The target is a DksA/TraR C4-type zinc finger protein from an unclassified Microbacterium. Its binding site is mostly helical, with hydrophobic patches set among charged residues, including several arginines.

Target sequence: MRTDRPAGTTMSAGELAQARRLLEAELDRRQDIIRELEPRAIPTIDPVAYLTAAATRRVMDQIDAALDRIAEGTYGRCVRCGAAIVAGRLEVIPHAETCIECQNDVEAA

The starting design is an 89-residue minibinder that meets this site with three helices: QSLSPKLKLEIYLEFLKIMKKKAREIKRETRGMEEDEKWRRKREVAEEMEEELLRFIREKAEENGISDRDAAPFARQLAFPFTDWLLQA

Co-folded model of the target and the binder:
Amino acid sequence: MRTDRPAGTTMSAGELAQARRLLEAELDRRQDIIRELEPRAIPTIDPVAYLTAAATRRVMDQIDAALDRIAEGTYGRCVRCGAAIVAGRLEVIPHAETCIECQNDVEAA
Amino acid sequence: QSLSPKLKLEIYLEFLKIMKKKAREIKRETRGMEEDEKWRRKREVAEEMEEELLRFIREKAEENGISDRDAAPFARQLAFPFTDWLLQA
């Protein structure tokens, strides 16, 4: 295991518990959507169902990864550069993996 | 009568163009803002665009003789994909 310096969280136990509850609720809501879409999410039958199910699954993966980071004590740190993710960003996007600067680099690709 | 897959695709692609334009506007609008203010503004816009998506889908459904009730599931289907995308843009 590398040092935990860039991965260590500065969030309180209460803030982490709230983030976990939000992430679990967001995961449940998206699981419901996948359940509805899955039977018709075939590109040649319903391409929008396919595209939106794929997008939903990608965010569900990010939610699962965020829950793992809470368990590991690293939630709130950018996975690319290690910087603290601004609280406002995490409030709006609890599953955010990157700070805005690293997110912008991904979008430029 | 439900929305056909072809009409769904048309609606999806048209609204995606609207969302892409809005994302560029918000990036420009928020460039000088404090980070917390920037995120509050993005959240506000995401909520506004969710309402605009519903209106857009209802309008397209009406043009094709489809009731609001029959179009509602499609609006629910698109809400997360579009708002998730906008917030990360």

Every structure and outcome here is a computed prediction, and none comes from a binding experiment. Each mutant is built on and compared with the reference, meaning the best design so far. All substitutions are in the binder.

## Mutant 1: W39E

Q: What happens when W39E replaces a tryptophan in helix 2 with glutamate?

A: Predicted affinity falls sharply. Binder W39 lies across target G88, R89, V92 and I93. Glutamate stays against G88 and R89 and forms a salt bridge with the arginine, but it loses V92 and I93. The new charge pair apparently cannot make up for that hydrophobic contact.

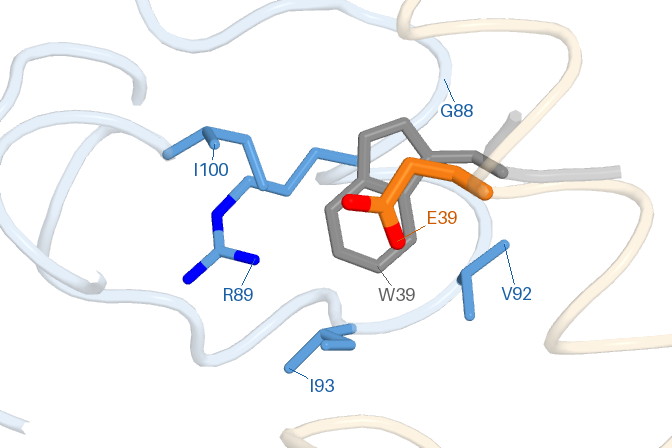
W39E, with the old side chain in gray, the new one in orange, and target G88, R89, V92 and I93 in blue. Dashes in these pictures mark polar contacts in a single prediction; the text goes by what most predictions agree on, which may be fewer bonds.

## Mutant 2: W39I

Q: How does a branched hydrophobic side chain, W39I, fare at the same position?

A: It underperforms in silico by a wide margin. Isoleucine also touches target G88 and R89 without reaching V92 or I93. A backbone hydrogen bond appears between binder Q88 and target Q103, but does not offset the loss. This suggests that position 39 needs reach as well as hydrophobicity.

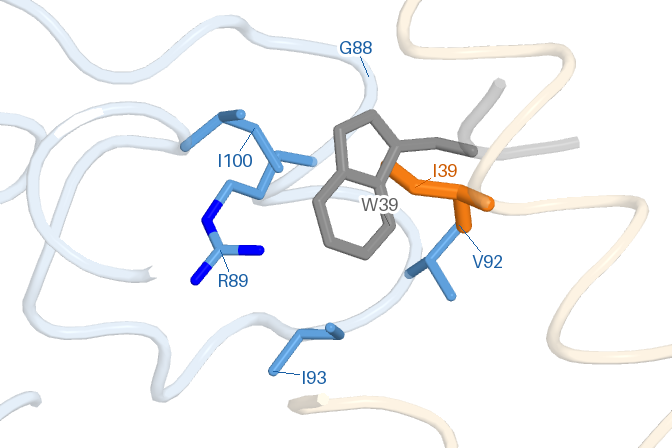
W39I beside target G88, R89, V92 and I93.

## Mutant 3: F80I

Q: What does F80I, an exchange of an aromatic ring for an aliphatic group in helix 3, do?

A: Predicted binding is stronger, and this mutant becomes the reference. Both side chains rest against target R29, R30 and I33, so the contacts do not explain the gain. The smaller isoleucine may simply fit this helical surface more comfortably.

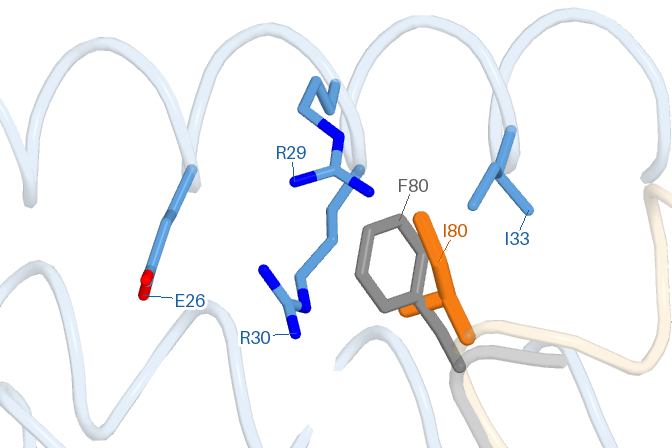
F80I beside target R29, R30 and I33.

## Mutant 4: Q88E

Q: What follows when Q88E puts a negative charge near the end of helix 3?

A: Predicted affinity rises, and the reference now carries F80I/Q88E. Glutamine only grazes target Q62, I93, H95 and E107. Glutamate forms a salt bridge with target R89 and settles against I93. Since the two side chains are similar in size, pairing with the arginine is the likely source of the gain.

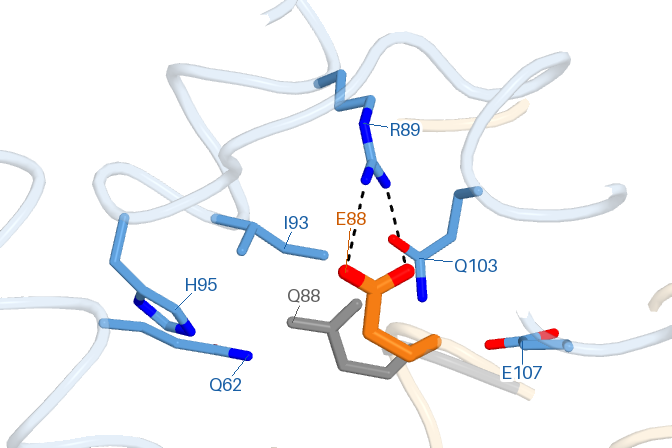
Q88E among target Q62, R89, I93, H95 and E107.

## Mutant 5: W39Y

Q: How does tyrosine compare with tryptophan in W39Y?

A: Predicted binding is about the same, so the reference keeps W39. Tyrosine retains target G88, R89 and V92, gives up I93 and adds a hydrogen bond to R89. Unlike glutamate and isoleucine, it still reaches V92, which may be why this ring is tolerated.

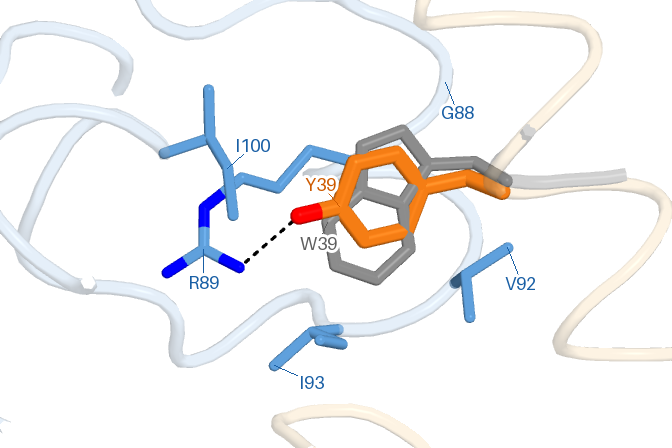
W39Y with target G88, R89, V92 and I93.

## Mutant 6: R43K

Q: Does exchanging one basic residue for another in helix 2, R43K, matter?

A: The predicted effect is neutral, and R43 stays. Arginine and lysine both lean on target V92. Valine has no charge to pair with, so the contact probably relies on the hydrocarbon stretch that both side chains offer.

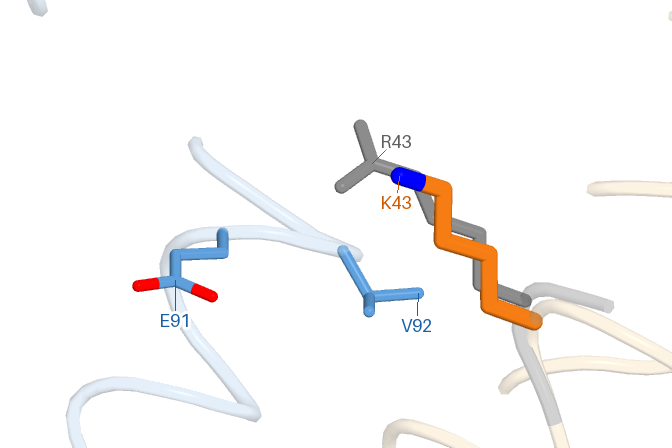
R43K near target E91 and V92.

## Mutant 7: P81L

Q: What comes of P81L, which replaces a proline within helix 3?

A: Predicted affinity hardly moves, and the substitution is not kept. Leucine touches target T52 just as proline does. Elsewhere, binder P5 gains contact with target D46 and binder Q77 with target I33, while binder E35 nears the like-charged target E101. Binder Q77 loses its hydrogen bond to target T52, and binder I80 and D84 lose their packing with target R30 and V59, respectively. Leucine usually suits a helix better than proline, but here the gains and losses may cancel.

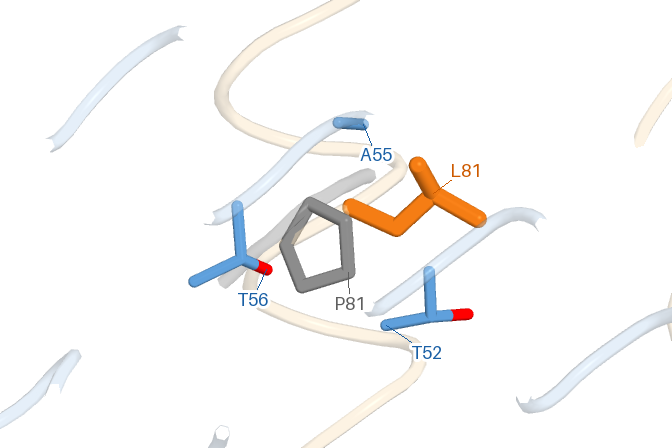
P81L near target T52, A55 and T56.

## Mutant 8: K8Y

Q: What is the effect of K8Y, which trades a positive charge in helix 1 for an aromatic ring?

A: It is expected to hurt considerably. Lysine forms a salt bridge with target D46 and touches V48, although it also sits near the positive target R40. Tyrosine contacts target V48 and A49 but cannot form the bridge. Binder Y12 and F74 also lose target L51 and V48, respectively, and binder D36 loses a hydrogen bond to the backbone of target G88. New contacts from binder P5 and Q77 do not compensate. The salt bridge may help hold the surrounding interface in place.

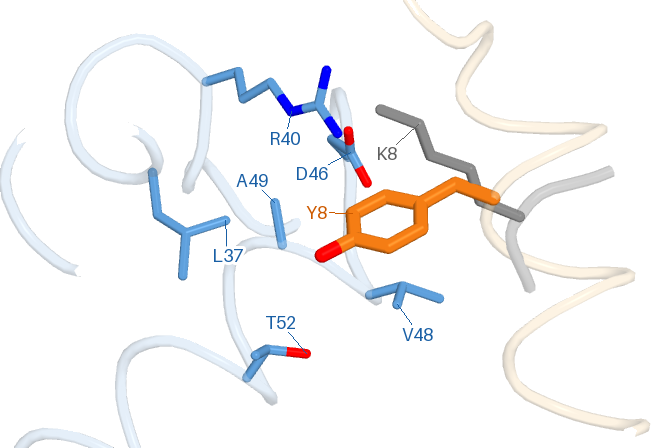
K8Y among target R40, D46, V48 and A49.

## Mutant 9: E35Q

Q: How does the design respond when E35Q removes a charge from helix 2?

A: It performs on a par with the reference in silico, so E35 remains. In the reference, glutamate lies against target V86 and I100, whereas glutamine keeps only V86. Neither the charge nor the I100 contact appears decisive.

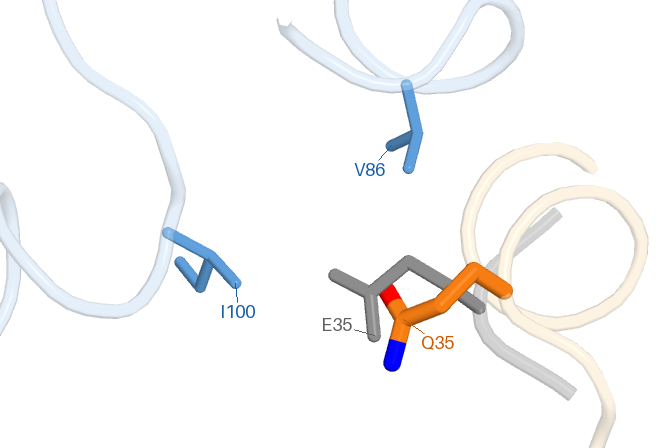
E35Q beside target V86 and I100.

## Mutant 10: L87A

Q: What happens when L87A shortens a side chain in helix 3?

A: Predicted binding is much weaker. Leucine covers target V92 and I93, while alanine reaches only I93. The hydrogen bond from binder D36 to the backbone of target G88 also disappears, though binder L9 picks up target P47. As at position 39, covering less of this hydrophobic patch seems costly.

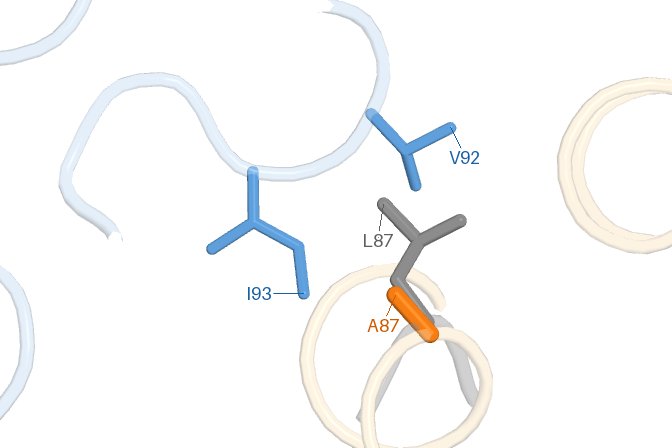
L87A beside target V92 and I93.

## Mutant 11: E88Y

Q: How does a neutral aromatic residue, E88Y, do at the end of helix 3?

A: The predicted effect is strongly negative. Tyrosine maintains contact with target I93 and makes a hydrogen bond to target Q62, but the salt bridge with target R89 is gone. A neutral hydrogen bond appears to be a poor exchange for that charge pair.

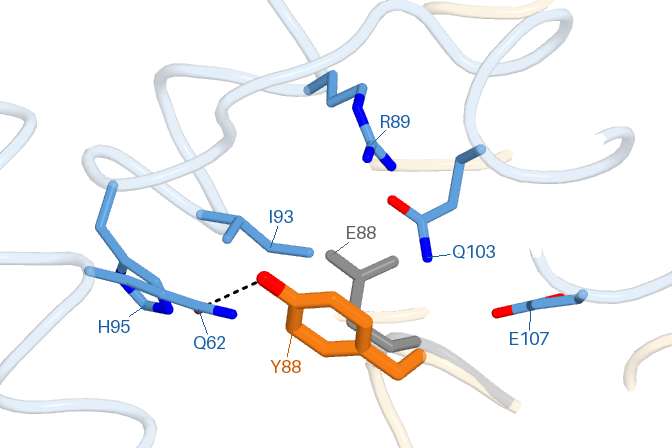
E88Y with target Q62, R89 and I93.

## Mutant 12: P5S

Q: What does P5S, which places a hydroxyl group early in helix 1, change?

A: Predicted affinity holds roughly level, and P5 is retained. Proline only brushes target I45 and D46. Serine makes a hydrogen bond to the backbone of I45, while binder K8 slips away from target V48. These changes may balance, and a hydrogen bond at the rim of an interface often adds little because water competes for it.

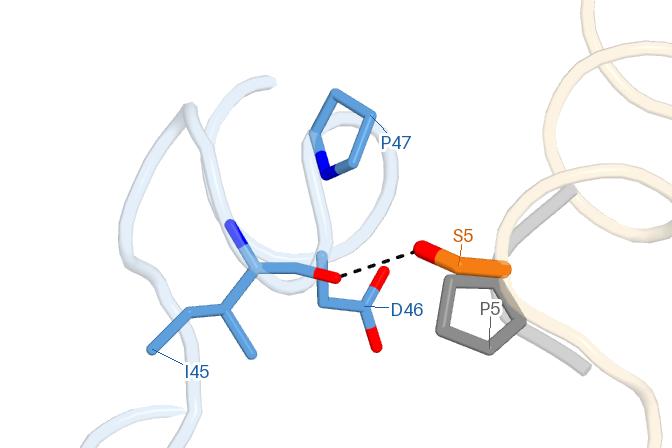
P5S near target I45, D46 and P47.

## Mutant 13: Q77M

Q: What results when Q77M replaces an amide in helix 3 with a nonpolar side chain of similar length?

A: Predicted affinity falls. Glutamine sits against target L37 and forms hydrogen bonds with target R40 and T52. Methionine preserves the L37 contact but makes neither bond, suggesting that the polar tip contributes something that packing alone does not supply.

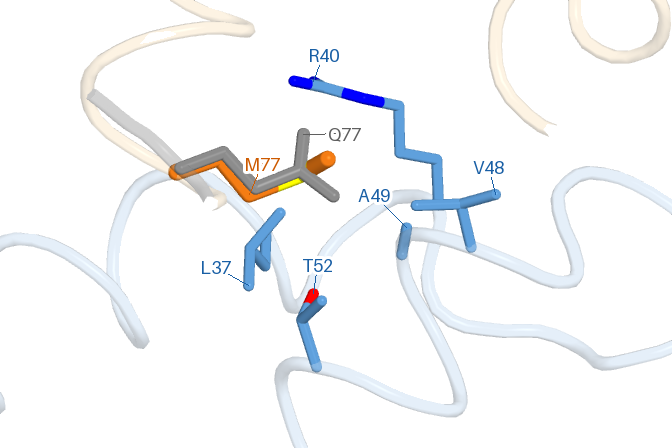
Q77M among target L37, R40 and T52.

## Mutant 14: D84L

Q: How does D84L, a switch from acidic to hydrophobic in helix 3, turn out?

A: This mutant underperforms heavily in silico. Aspartate forms a salt bridge with target R30 and touches target V59. The mutant cannot be placed reliably on the target, so its contacts are unknown. Loss of the charge pair is a plausible cause, but remains an inference.

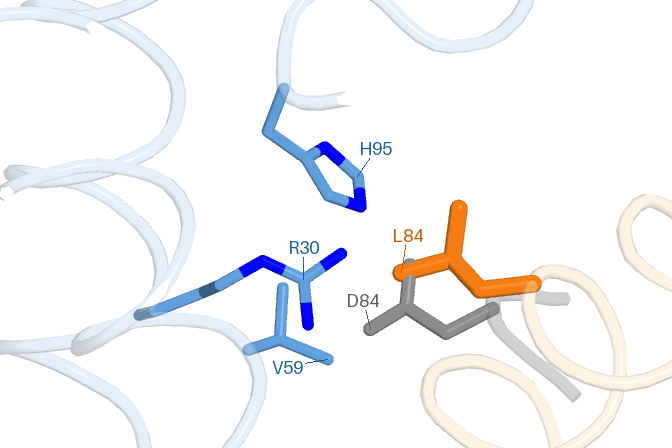
D84L with target R30, V59 and H95.

## Mutant 15: E88W

Q: What does the largest aromatic side chain do at position 88, in E88W?

A: Predicted binding is far weaker. Tryptophan spreads over target Q62, I93 and H95, with a hydrogen bond to H95 and a backbone hydrogen bond to target Q103. Like tyrosine, however, it forfeits the salt bridge with target R89. Charge seems to matter more here than breadth of contact, and bulk may carry a cost of its own.

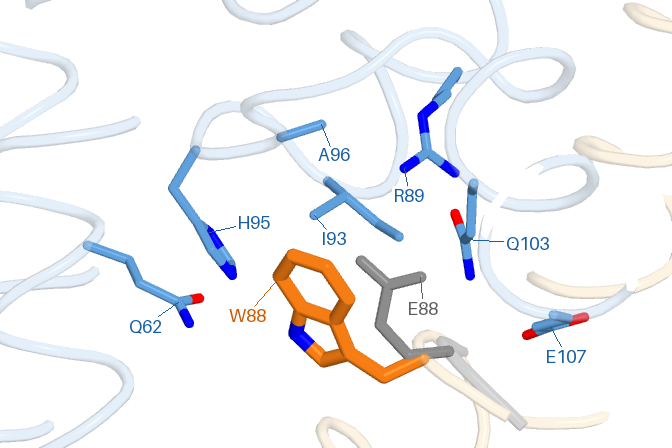
E88W among target Q62, R89, I93, H95 and Q103.

## Mutant 16: L87E

Q: What happens when L87E places another glutamate next to binder E88?

A: Predicted affinity drops steeply. The new glutamate keeps target I93 and forms a salt bridge with target R89, but it loses target V92 and approaches the negative target E107. Contacts shift along helix 3 as well. Binder I80 trades target R29 for T56, binder P81 leaves target T52, and binder D84 loses its bridge to target R30. Together with L87A, this suggests that position 87 needs a hydrophobic side chain large enough to cover V92.

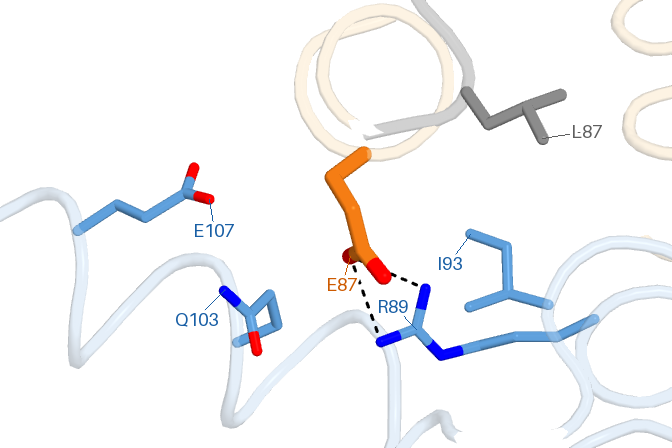
L87E, with the old binder laid onto the new pose, near target R89, I93, Q103 and E107.

## The final design

The best design is F80I/Q88E, with a confidently modelled interface and much stronger predicted binding than the starting design.

Final sequence: QSLSPKLKLEIYLEFLKIMKKKAREIKRETRGMEEDEKWRRKREVAEEMEEELLRFIREKAEENGISDRDAAPFARQLAIPFTDWLLEA

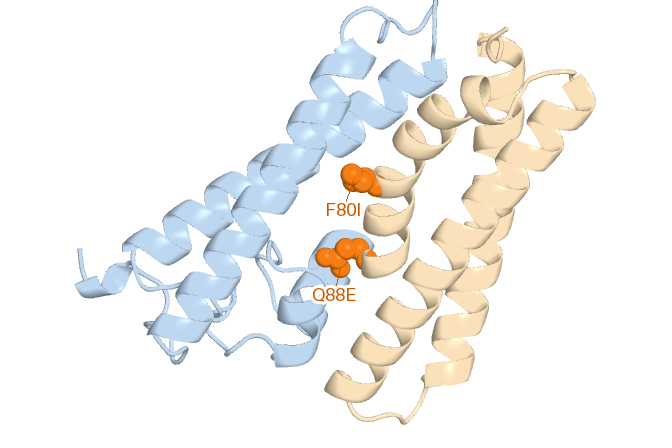
The whole final complex, with the target in pale blue, the binder in pale orange and the F80I/Q88E side chains as orange spheres.

## What this target wants from a binder

The predictions favor hydrophobic cover over target V92 and I93. That means a large aromatic residue at binder position 39, either tryptophan or tyrosine, and leucine at 87. At binder position 80, isoleucine is preferred to phenylalanine against target R29 and R30.

They also favor well-placed polar partners: binder K8 for target D46, binder D84 for target R30, binder E88 for target R89, and the amide of binder Q77 for target R40 and T52. Binder positions 5, 35, 43 and 81 look more forgiving, although each is tested with just one alternative.

The changes predicted to hurt are smaller, nonaromatic side chains at binder position 39, alanine or glutamate at 87, aromatic rings at 8 or 88, and nonpolar replacements at 77 or 84. Glutamate can pair with target R89 from position 39, 87 or 88, yet it is expected to help only at 88, where the salt bridge comes without giving up the hydrophobic patch.